# Mutating a minibinder against a Bpu10I family restriction endonuclease

The target is a Bpu10I family restriction endonuclease from Cyanophyceae.

Target sequence: MTSFLTFNTCALTHIFDIPVIVIECKTYLDKTMLEGSSRAAEELKARNPNSLYIVLMEWIKLSSDVNLRKYKVDQIYVIRQQKNTDREFRYEETYMKNPINPKVVRHLFHKVRKHLTMDWTGAIEDGIQRGWLIEE

Starting binder sequence: SDERVRDALLERFERETDPEVQLELGSSLLRRFGREVAEIVFSRFRRSGGEVFFSAIIRVAPMGPEDLFFFGIARLYGSDPESIVEAARS

Structure prediction before any mutation:
């Protein structure tokens, strides 16, 4: 089951872009779903270059040979840190999901908060201070 | 007095059926009262539908205390919020 989260923050000054953050929430992610998420992220960024597109899931169903660099999503989070092979036991009476990892959720929190706050304040001033305007 | 305002807003929130108005009322409750109303507000959002619930997690929780965000994520995936908040403090 796939769920989508979207919101906007409006900065009403003439020097700021309005950030768009999309978090696509899923139970799991496979390659076909990742390709779909990447196309959606690419379309979003074409309309809003300052957008952030994140995929959030409980467990991952990707083979180890997937090249994540070719996809346009900004981050993929696995909040229970489980592989799909762990799920093969999910129908057993004793199966228990791994708990949600607070370190992963904290990383997501700070990524979203940073996007909402840093894009609107001091970005040019910081760039002048360091000598390059586009952050890595 | 703050309790009276909180209770009045919660009563209005429970009666509201328009998802966008629900979101604004619930967001105001979360911003003003935080964890105090988190269980009630997120539970109501979850009953009202996914879009309102997800919007609250993204729009409101990131701008407040970190543990409110953990609360929202826990409710999103059906986990006990208190255990996640406790684990995050360690």
């Amino acid at each position: 089951m796939t769920s989508f989260l979207t919101f906007n923050t409006c900065a009403l000054t003439h020097i700021f872009d309005i950030p768009v953050i999309v978090i696509e929430c899923k139970t799991y992610l496979d390659k076909t779903m990742l390709e779909g998420s990447s196309r959606a992220a690419e379309e979003l960024k074409a309309r809003n270059p300052n957008s952030l597109y994140i995929v959030l899931m409980e467990w991952i169903k990707l083979s180890s040979d997937v090249n994540l660099r070719k996809y346009k999503v900004d981050q993929i989070y696995v909040i229970r840190q489980q592989k799909n092979t762990d799920r093969e036991f999910r129908y057993e009476e004793t199966y228990m999901k791994n708990p949600i990892n607070p370190k992963v959720v904290r990383h997501l929190f700070h990524k979203v908060r940073k996007h909402l706050t840093m894009d609107w304040t001091g970005a040019i001033e910081d760039g002048i201070q360091r000598g390059w305007l586009i952050e890595e | 007095s703050d309790e009276r305002v909180r209770d009045a807003l919660l009563e209005r929130f429970e009666r509201e059926t328009d998802p966008e108005v629900q979101l604004e009322l619930g967001s105001s409750l979360l911003r003003r009262f935080g964890r105090e109303v988190a269980e009630i507000v997120f539970s109501r959002f979850r009953r009202s539908g996914g879009e309102v619930f997800f919007s609250a997690i993204i729009r409101v929780a990131p701008m407040g205390p970190e543990d409110l965000f953990f609360f929202g994520i826990a409710r999103l995936y059906g986990s006990d919020p208190e255990s996640i908040v406790e684990a995050a403090r360690s």

Every structure and binding outcome described here comes from computation, not from experiment.

## 1. Y77R

With Y77R, the binder is predicted to bind more weakly than the starting design, which remains the template for the next candidate. Tyr77, in binder helix 5, lies against target Leu56, Glu58 and Ile79, hydrogen-bonds to the backbone of Lys26 and Leu56, and uses its own backbone to bond to Arg80. The arginine variant cannot be placed reliably, perhaps because a flexible, charged chain fills this site less well than a ring.

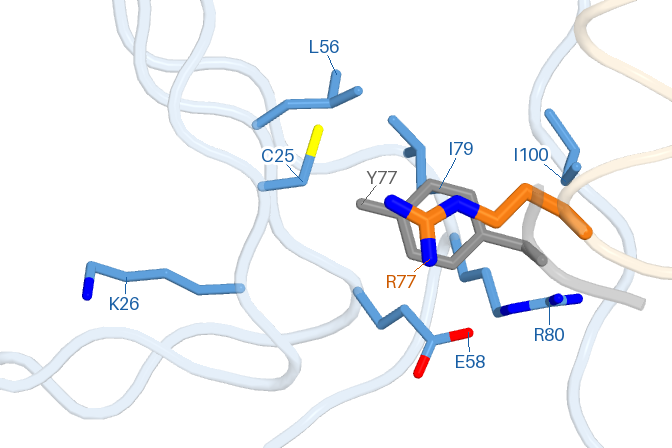
Y77R near target Lys26, Leu56 and Ile79, with the old side chain gray, the new one orange and target residues blue. These views use one predicted model apiece and draw its polar contacts as dashes; the text goes by what most predictions agree on, which may be fewer bonds.

## 2. Y77H

Y77H also weakens predicted binding and is not kept. Histidine preserves a ring, but it is shorter than tyrosine and probably cannot reach the same target backbone groups. No dependable model of the complex emerges to confirm this.

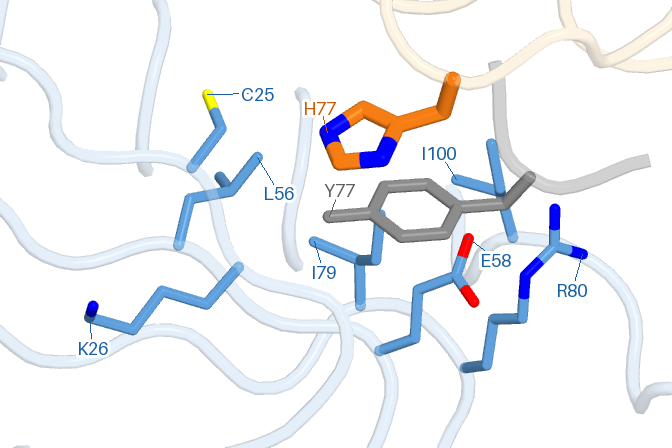
Y77H among target Lys26, Leu56, Glu58 and Ile79.

## 3. A88E

The A88E candidate is expected to bind more weakly than the template. Ala88, in binder helix 6, hydrogen-bonds through its backbone to target Arg106. A carboxylate near that arginine looks reasonable, yet the variant's placement is uncertain, so the position may simply suit a small residue. Alanine stays.

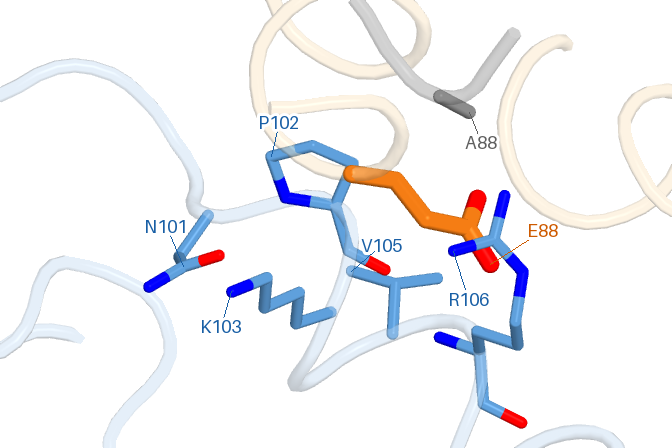
A88E laid onto the template's pose, beside target Pro102, Lys103 and Arg106.

## 4. S79D

S79D is predicted to bind much more tightly and becomes the template. In the binder loop between helices 5 and 6, Ser79 hydrogen-bonds to target Arg80 and rests on Ile100. Aspartate keeps the Ile100 contact and makes a salt bridge with Arg80. That charge pairing likely explains the gain, even though some contacts disappear, including the backbone bond from binder Tyr77 to the same arginine.

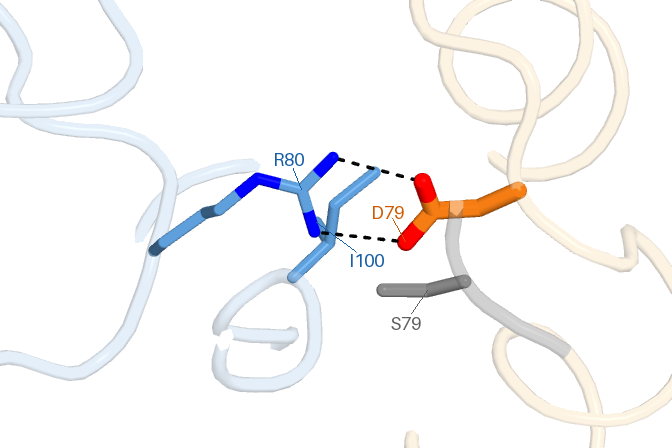
S79D with target Arg80 and Ile100.

## 5. E51R

Predicted binding becomes much weaker with E51R, so it is dropped. Glu51, in binder helix 4, only grazes target Thr9, and arginine just brushes Phe4 and Leu5. Helix 4 gains some packing, while binder Phe70 leaves target Pro102. These contacts do not explain so large a loss, though the charge reversal may contribute.

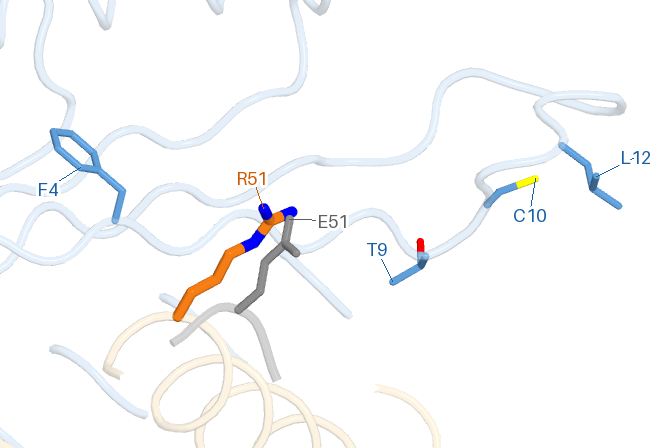
E51R near target Phe4, Thr9, Cys10 and Leu12.

## 6. E20T/P62A

The pair E20T/P62A is modelled as binding more tightly, and both mutations carry forward. Position 20, in binder helix 2, makes no lasting target contact with either residue. Pro62, in helix 4, sits on target Val112 and Leu116 with a backbone bond to Arg113, whereas alanine hardly meets the surface. Its neighbours take over: binder Val60 bonds to Arg113 through its backbone, and Ala61 meets Val112. Removing proline may let the helix end settle differently, although neither mutation is tested alone.

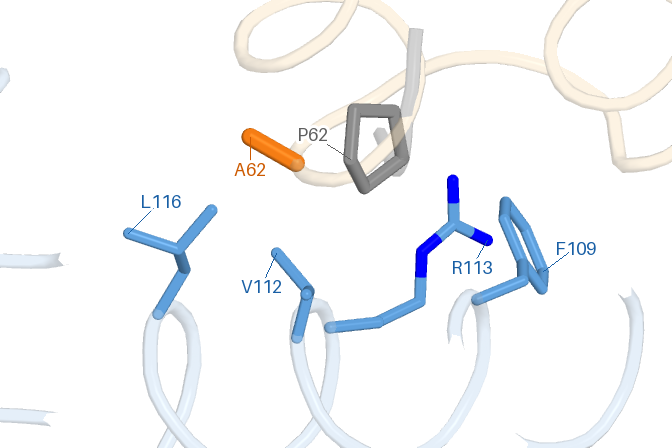
P62A beside target Val112, Arg113 and Leu116.

## 7. I73Y

I73Y gives a candidate predicted to bind far more weakly, and the template stands. Ile73, in binder helix 5, contacts target Val105. Tyrosine meets Leu108 instead, and binder Tyr77, despite gaining other contacts, loses its hydrogen bond to the target Leu56 backbone. The larger side chain plausibly displaces Tyr77, one helical turn away.

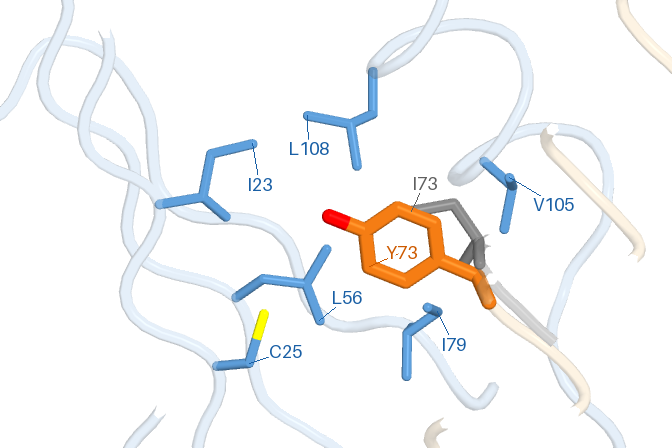
I73Y among target Leu56, Ile79, Val105 and Leu108.

## 8. I84F

With I84F, the binder is predicted to bind more tightly, making this the new template. Ile84, in binder helix 6, reaches only target Ile100. Phenylalanine keeps that contact and extends across Asn101, Pro102 and Val105, apparently covering a largely nonpolar patch more fully. Binder Glu66 also gains a hydrogen bond to target His110, and binder Ala88 settles against Pro102.

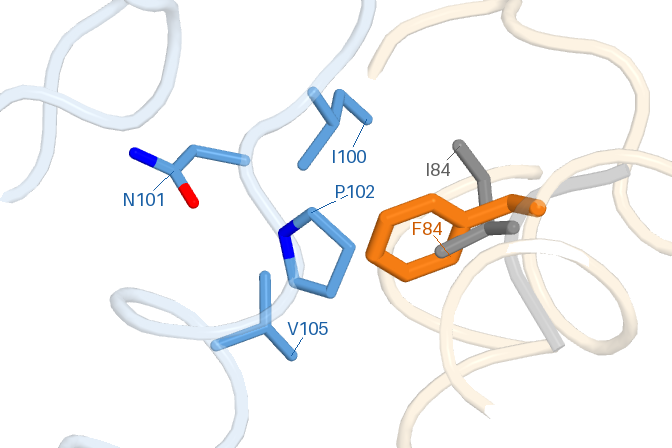
I84F with target Ile100, Asn101, Pro102 and Val105.

## 9. M63Y/F69L/F84V

Together, M63Y/F69L/F84V weaken predicted binding, and none is retained. In binder helix 4, Met63 skims target Arg113, while its tyrosine replacement meets Leu12. Leu69, in helix 5, preserves the phenylalanine's contacts with target Val105, Leu108 and Phe109. Val84 retreats to target Ile100 alone. That lost coverage is a reasonable suspect, but the binder also shifts, and the effects cannot be separated.

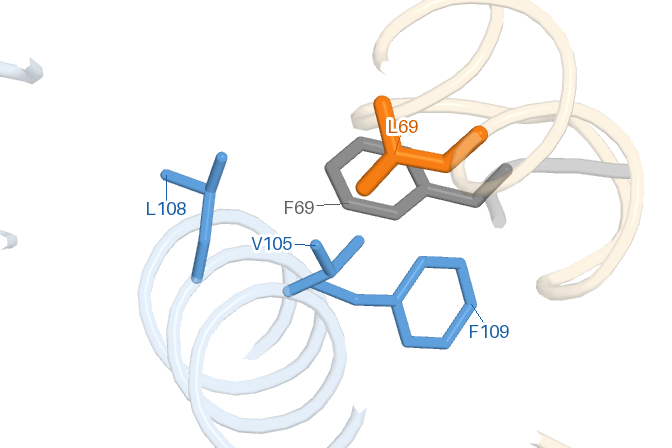
F69L against target Val105, Leu108 and Phe109.

## 10. T20E/F54S/L76Y

Tighter binding is predicted for T20E/F54S/L76Y, which becomes the template. Binder position 20 returns to glutamate, still without a stable contact. In helix 4, Phe54 lies on target Cys25, whereas serine contacts Ile23 and hydrogen-bonds to its backbone. In helix 5, Tyr76 packs against Cys25, which leucine scarcely reached.

Binder Phe53 now meets Cys25 too, and binder Ile58 trades target Leu116 for Ile21 and Ile23. Closer engagement of this target strand seems to outweigh contacts lost at Arg113 and Leu116, but the credit belongs to the whole set.

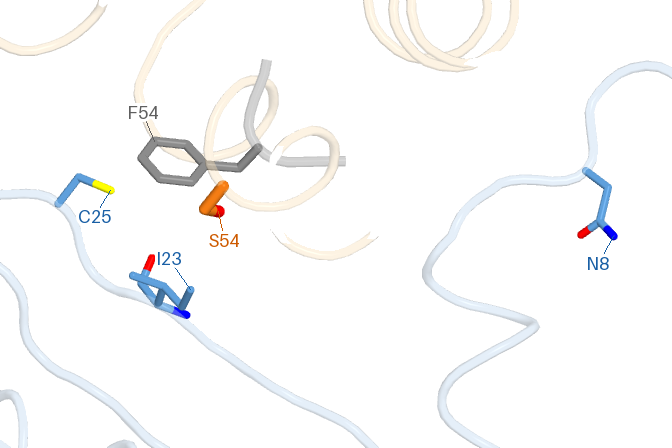
F54S near target Asn8, Ile23 and Cys25.

## 11. F53H

F53H is predicted to bind more weakly, so phenylalanine stays. In binder helix 4, histidine fails to maintain the contact with target Cys25, and neighbouring Ser54 loses its packing against target Ile23. A polar ring is probably a poorer partner for the hydrophobic cysteine side chain.

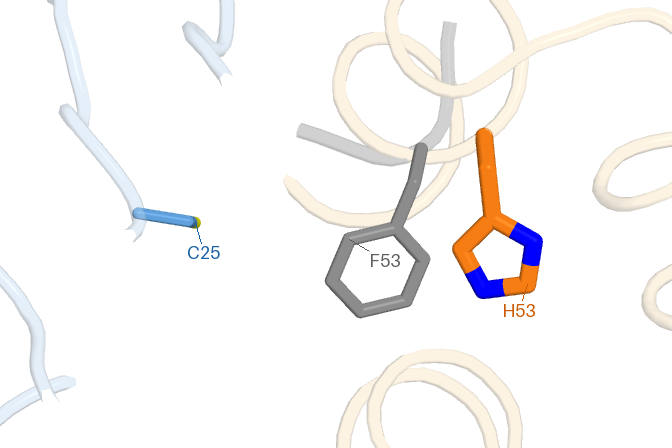
F53H beside target Cys25.

## 12. E20L/I73N

The E20L/I73N candidate is expected to bind much more weakly and is set aside. It has no trustworthy placement on the target. In the template, binder Glu20 has no regular partner while Ile73 touches target Val105, so putting a polar amide into that nonpolar contact is the likelier cause.

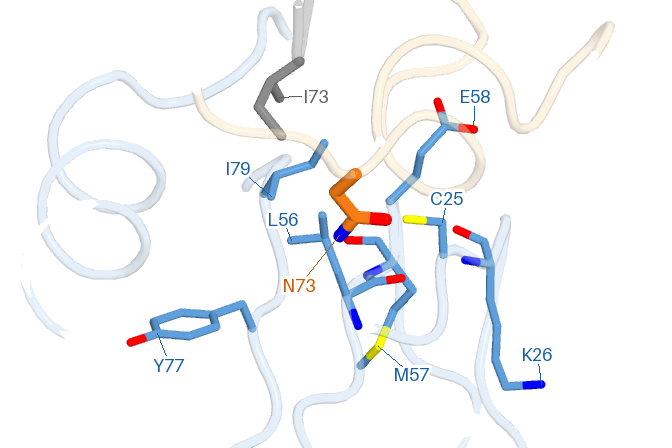
I73N laid onto the template's pose, near target Cys25, Leu56 and Ile79.

## 13. E20N/A62V/F84W

Computed binding is far weaker with E20N/A62V/F84W, leaving the template unchanged. Binder position 20 remains disengaged, and Val62 turns a glancing contact with target Leu116 into packing. Trp84 holds target Ile100 and Pro102 but gives up Asn101 and Val105, and binder Glu66 loses its bond to target His110. The indole may fit the patch poorly, though the other mutations could share the blame.

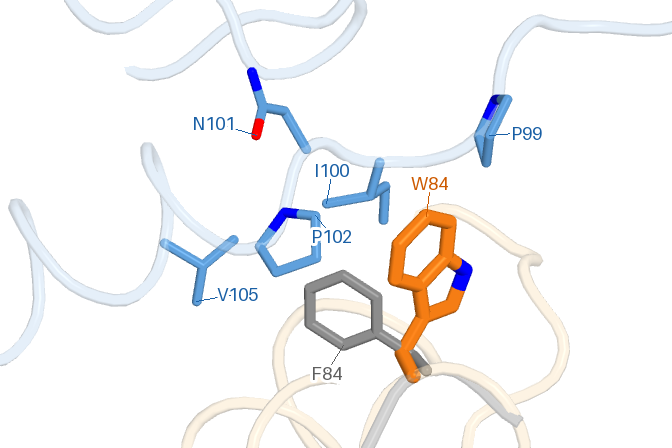
F84W with target Ile100, Asn101, Pro102 and Val105.

## 14. V60A/Y77Q

V60A/Y77Q is predicted to bind more weakly and goes no further. Binder position 60, in helix 4, is marginal to the interface with either residue. Gln77 touches target Ile79 and Ile100 but lacks tyrosine's hydrogen bonds. The binder shifts, and its Phe53 and Ser54 lose their packing on the target strand. Given the earlier single mutations at 77, losing tyrosine is the probable cause.

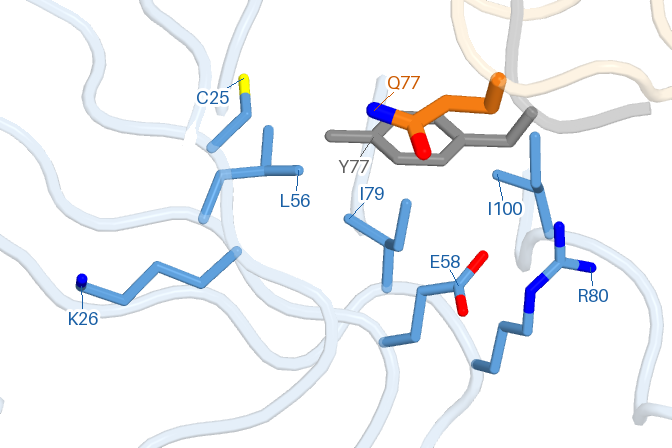
Y77Q among target Lys26, Leu56, Ile79 and Ile100.

## 15. F70L

Predicted binding is essentially unchanged by F70L, and the template keeps Phe70. In binder helix 5, this ring contacts target Val105 and Arg106. Leucine retains only Val105, while binder Ala88 picks up target Pro102. An aromatic ring appears dispensable here.

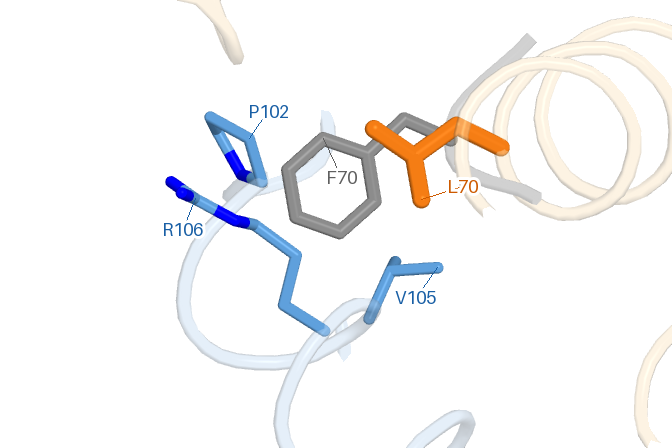
F70L near target Pro102, Val105 and Arg106.

## 16. V60K/F84G

With V60K/F84G, the binder is predicted to bind much more weakly, and neither mutation is kept. The complex is too uncertain for new contacts to be read. Glycine removes the ring covering target Ile100 through Pro102 and Val105, and may loosen binder helix 6. Lysine adds positive charge where Val60 brushed target Arg113. Either could be costly.

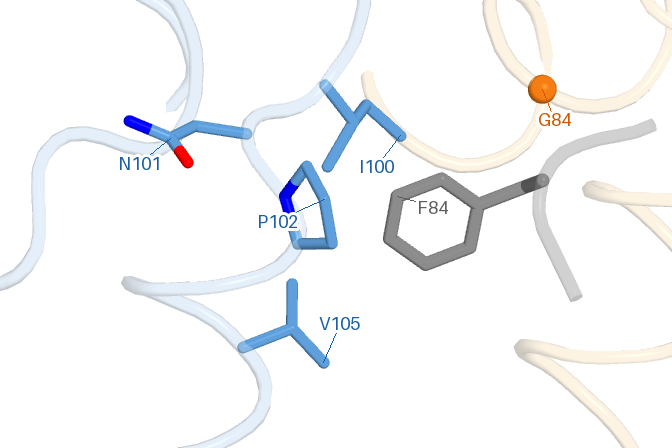
F84G laid onto the template's pose, beside target Ile100, Pro102 and Val105.

## 17. F53I/F84Y/A87V

F53I/F84Y/A87V sharply weakens predicted binding and is discarded. Binder residue 53 leaves target Cys25, residue 84 leaves the Ile100 patch, and residue 87, also in helix 6, loses its faint contact with Pro102. The binder moves, and none of the new side chains finds a consistent partner. Its Ser54 and Ile58 also lose packing on the target strand. So broad a rearrangement cannot be assigned to one mutation.

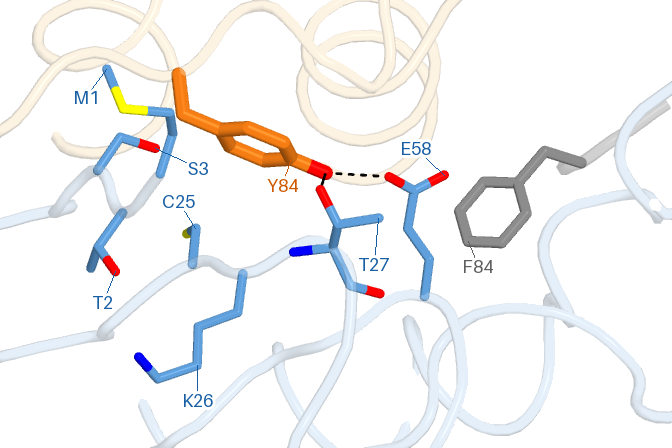
F84Y with the old binder laid onto the new pose, near target Met1, Cys25, Lys26 and Glu58.

## 18. M63L/F70M

The M63L/F70M candidate is expected to bind about as tightly as the template, which stays in place. Binder Leu63 skims target Arg113 as methionine did, and Met70 reproduces phenylalanine's packing on target Val105 and Arg106. The bond from binder Glu66 to target His110 disappears, suggesting that it matters little by itself.

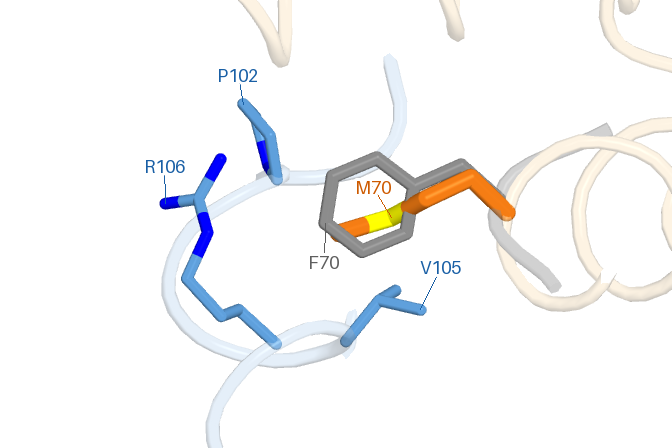
F70M with target Pro102, Val105 and Arg106.

## The best design and what the target wants

The best design is candidate 10, predicted to bind much more tightly than the start, with a confidently modelled interface. It differs from the start by F54S/P62A/L76Y/S79D/I84F.

Final binder sequence: SDERVRDALLERFERETDPEVQLELGSSLLRRFGREVAEIVFSRFRRSGGEVFSSAIIRVAAMGPEDLFFFGIARYYGDDPESFVEAARS

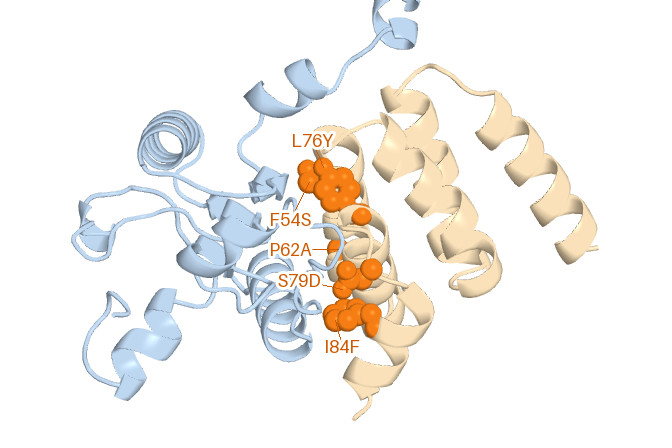
The final complex, with the target pale blue, the binder pale orange and side chains that differ from the start as orange spheres.

The predictions favor a nonpolar binder face against the target helix bearing Val105, Leu108 and Phe109, supplied by Phe69, Phe70 and Ile73. Position 70 also accepts leucine or methionine, whereas 73 does best with isoleucine among the residues tried. Alongside, binder Phe84 covers target Ile100 through Pro102 and Val105, improving on isoleucine as a single mutation.

They also favor specific polar partners. Binder Tyr77 combines ring packing with hydrogen bonds to the target backbone, and Asp79 pairs with target Arg80, giving the largest predicted gain of any step. Binder Glu66 forms another salt bridge, with target Arg106, though it is never varied.

Along the target strand from Ile21 to Cys25, the favored arrangement is binder Phe53, Ile58 and Tyr76 for packing, with a small, hydrogen-bonding Ser54. Support for Ser54 and Tyr76, as for Ala62, comes only from combined mutations.

The predictions argue against replacing binder Tyr77, and against tyrosine at 73, histidine at 53, arginine at 51 or glutamate at 88. Asparagine at 73 and every replacement of Phe84 also appear in candidates predicted to bind more weakly, although always alongside other mutations.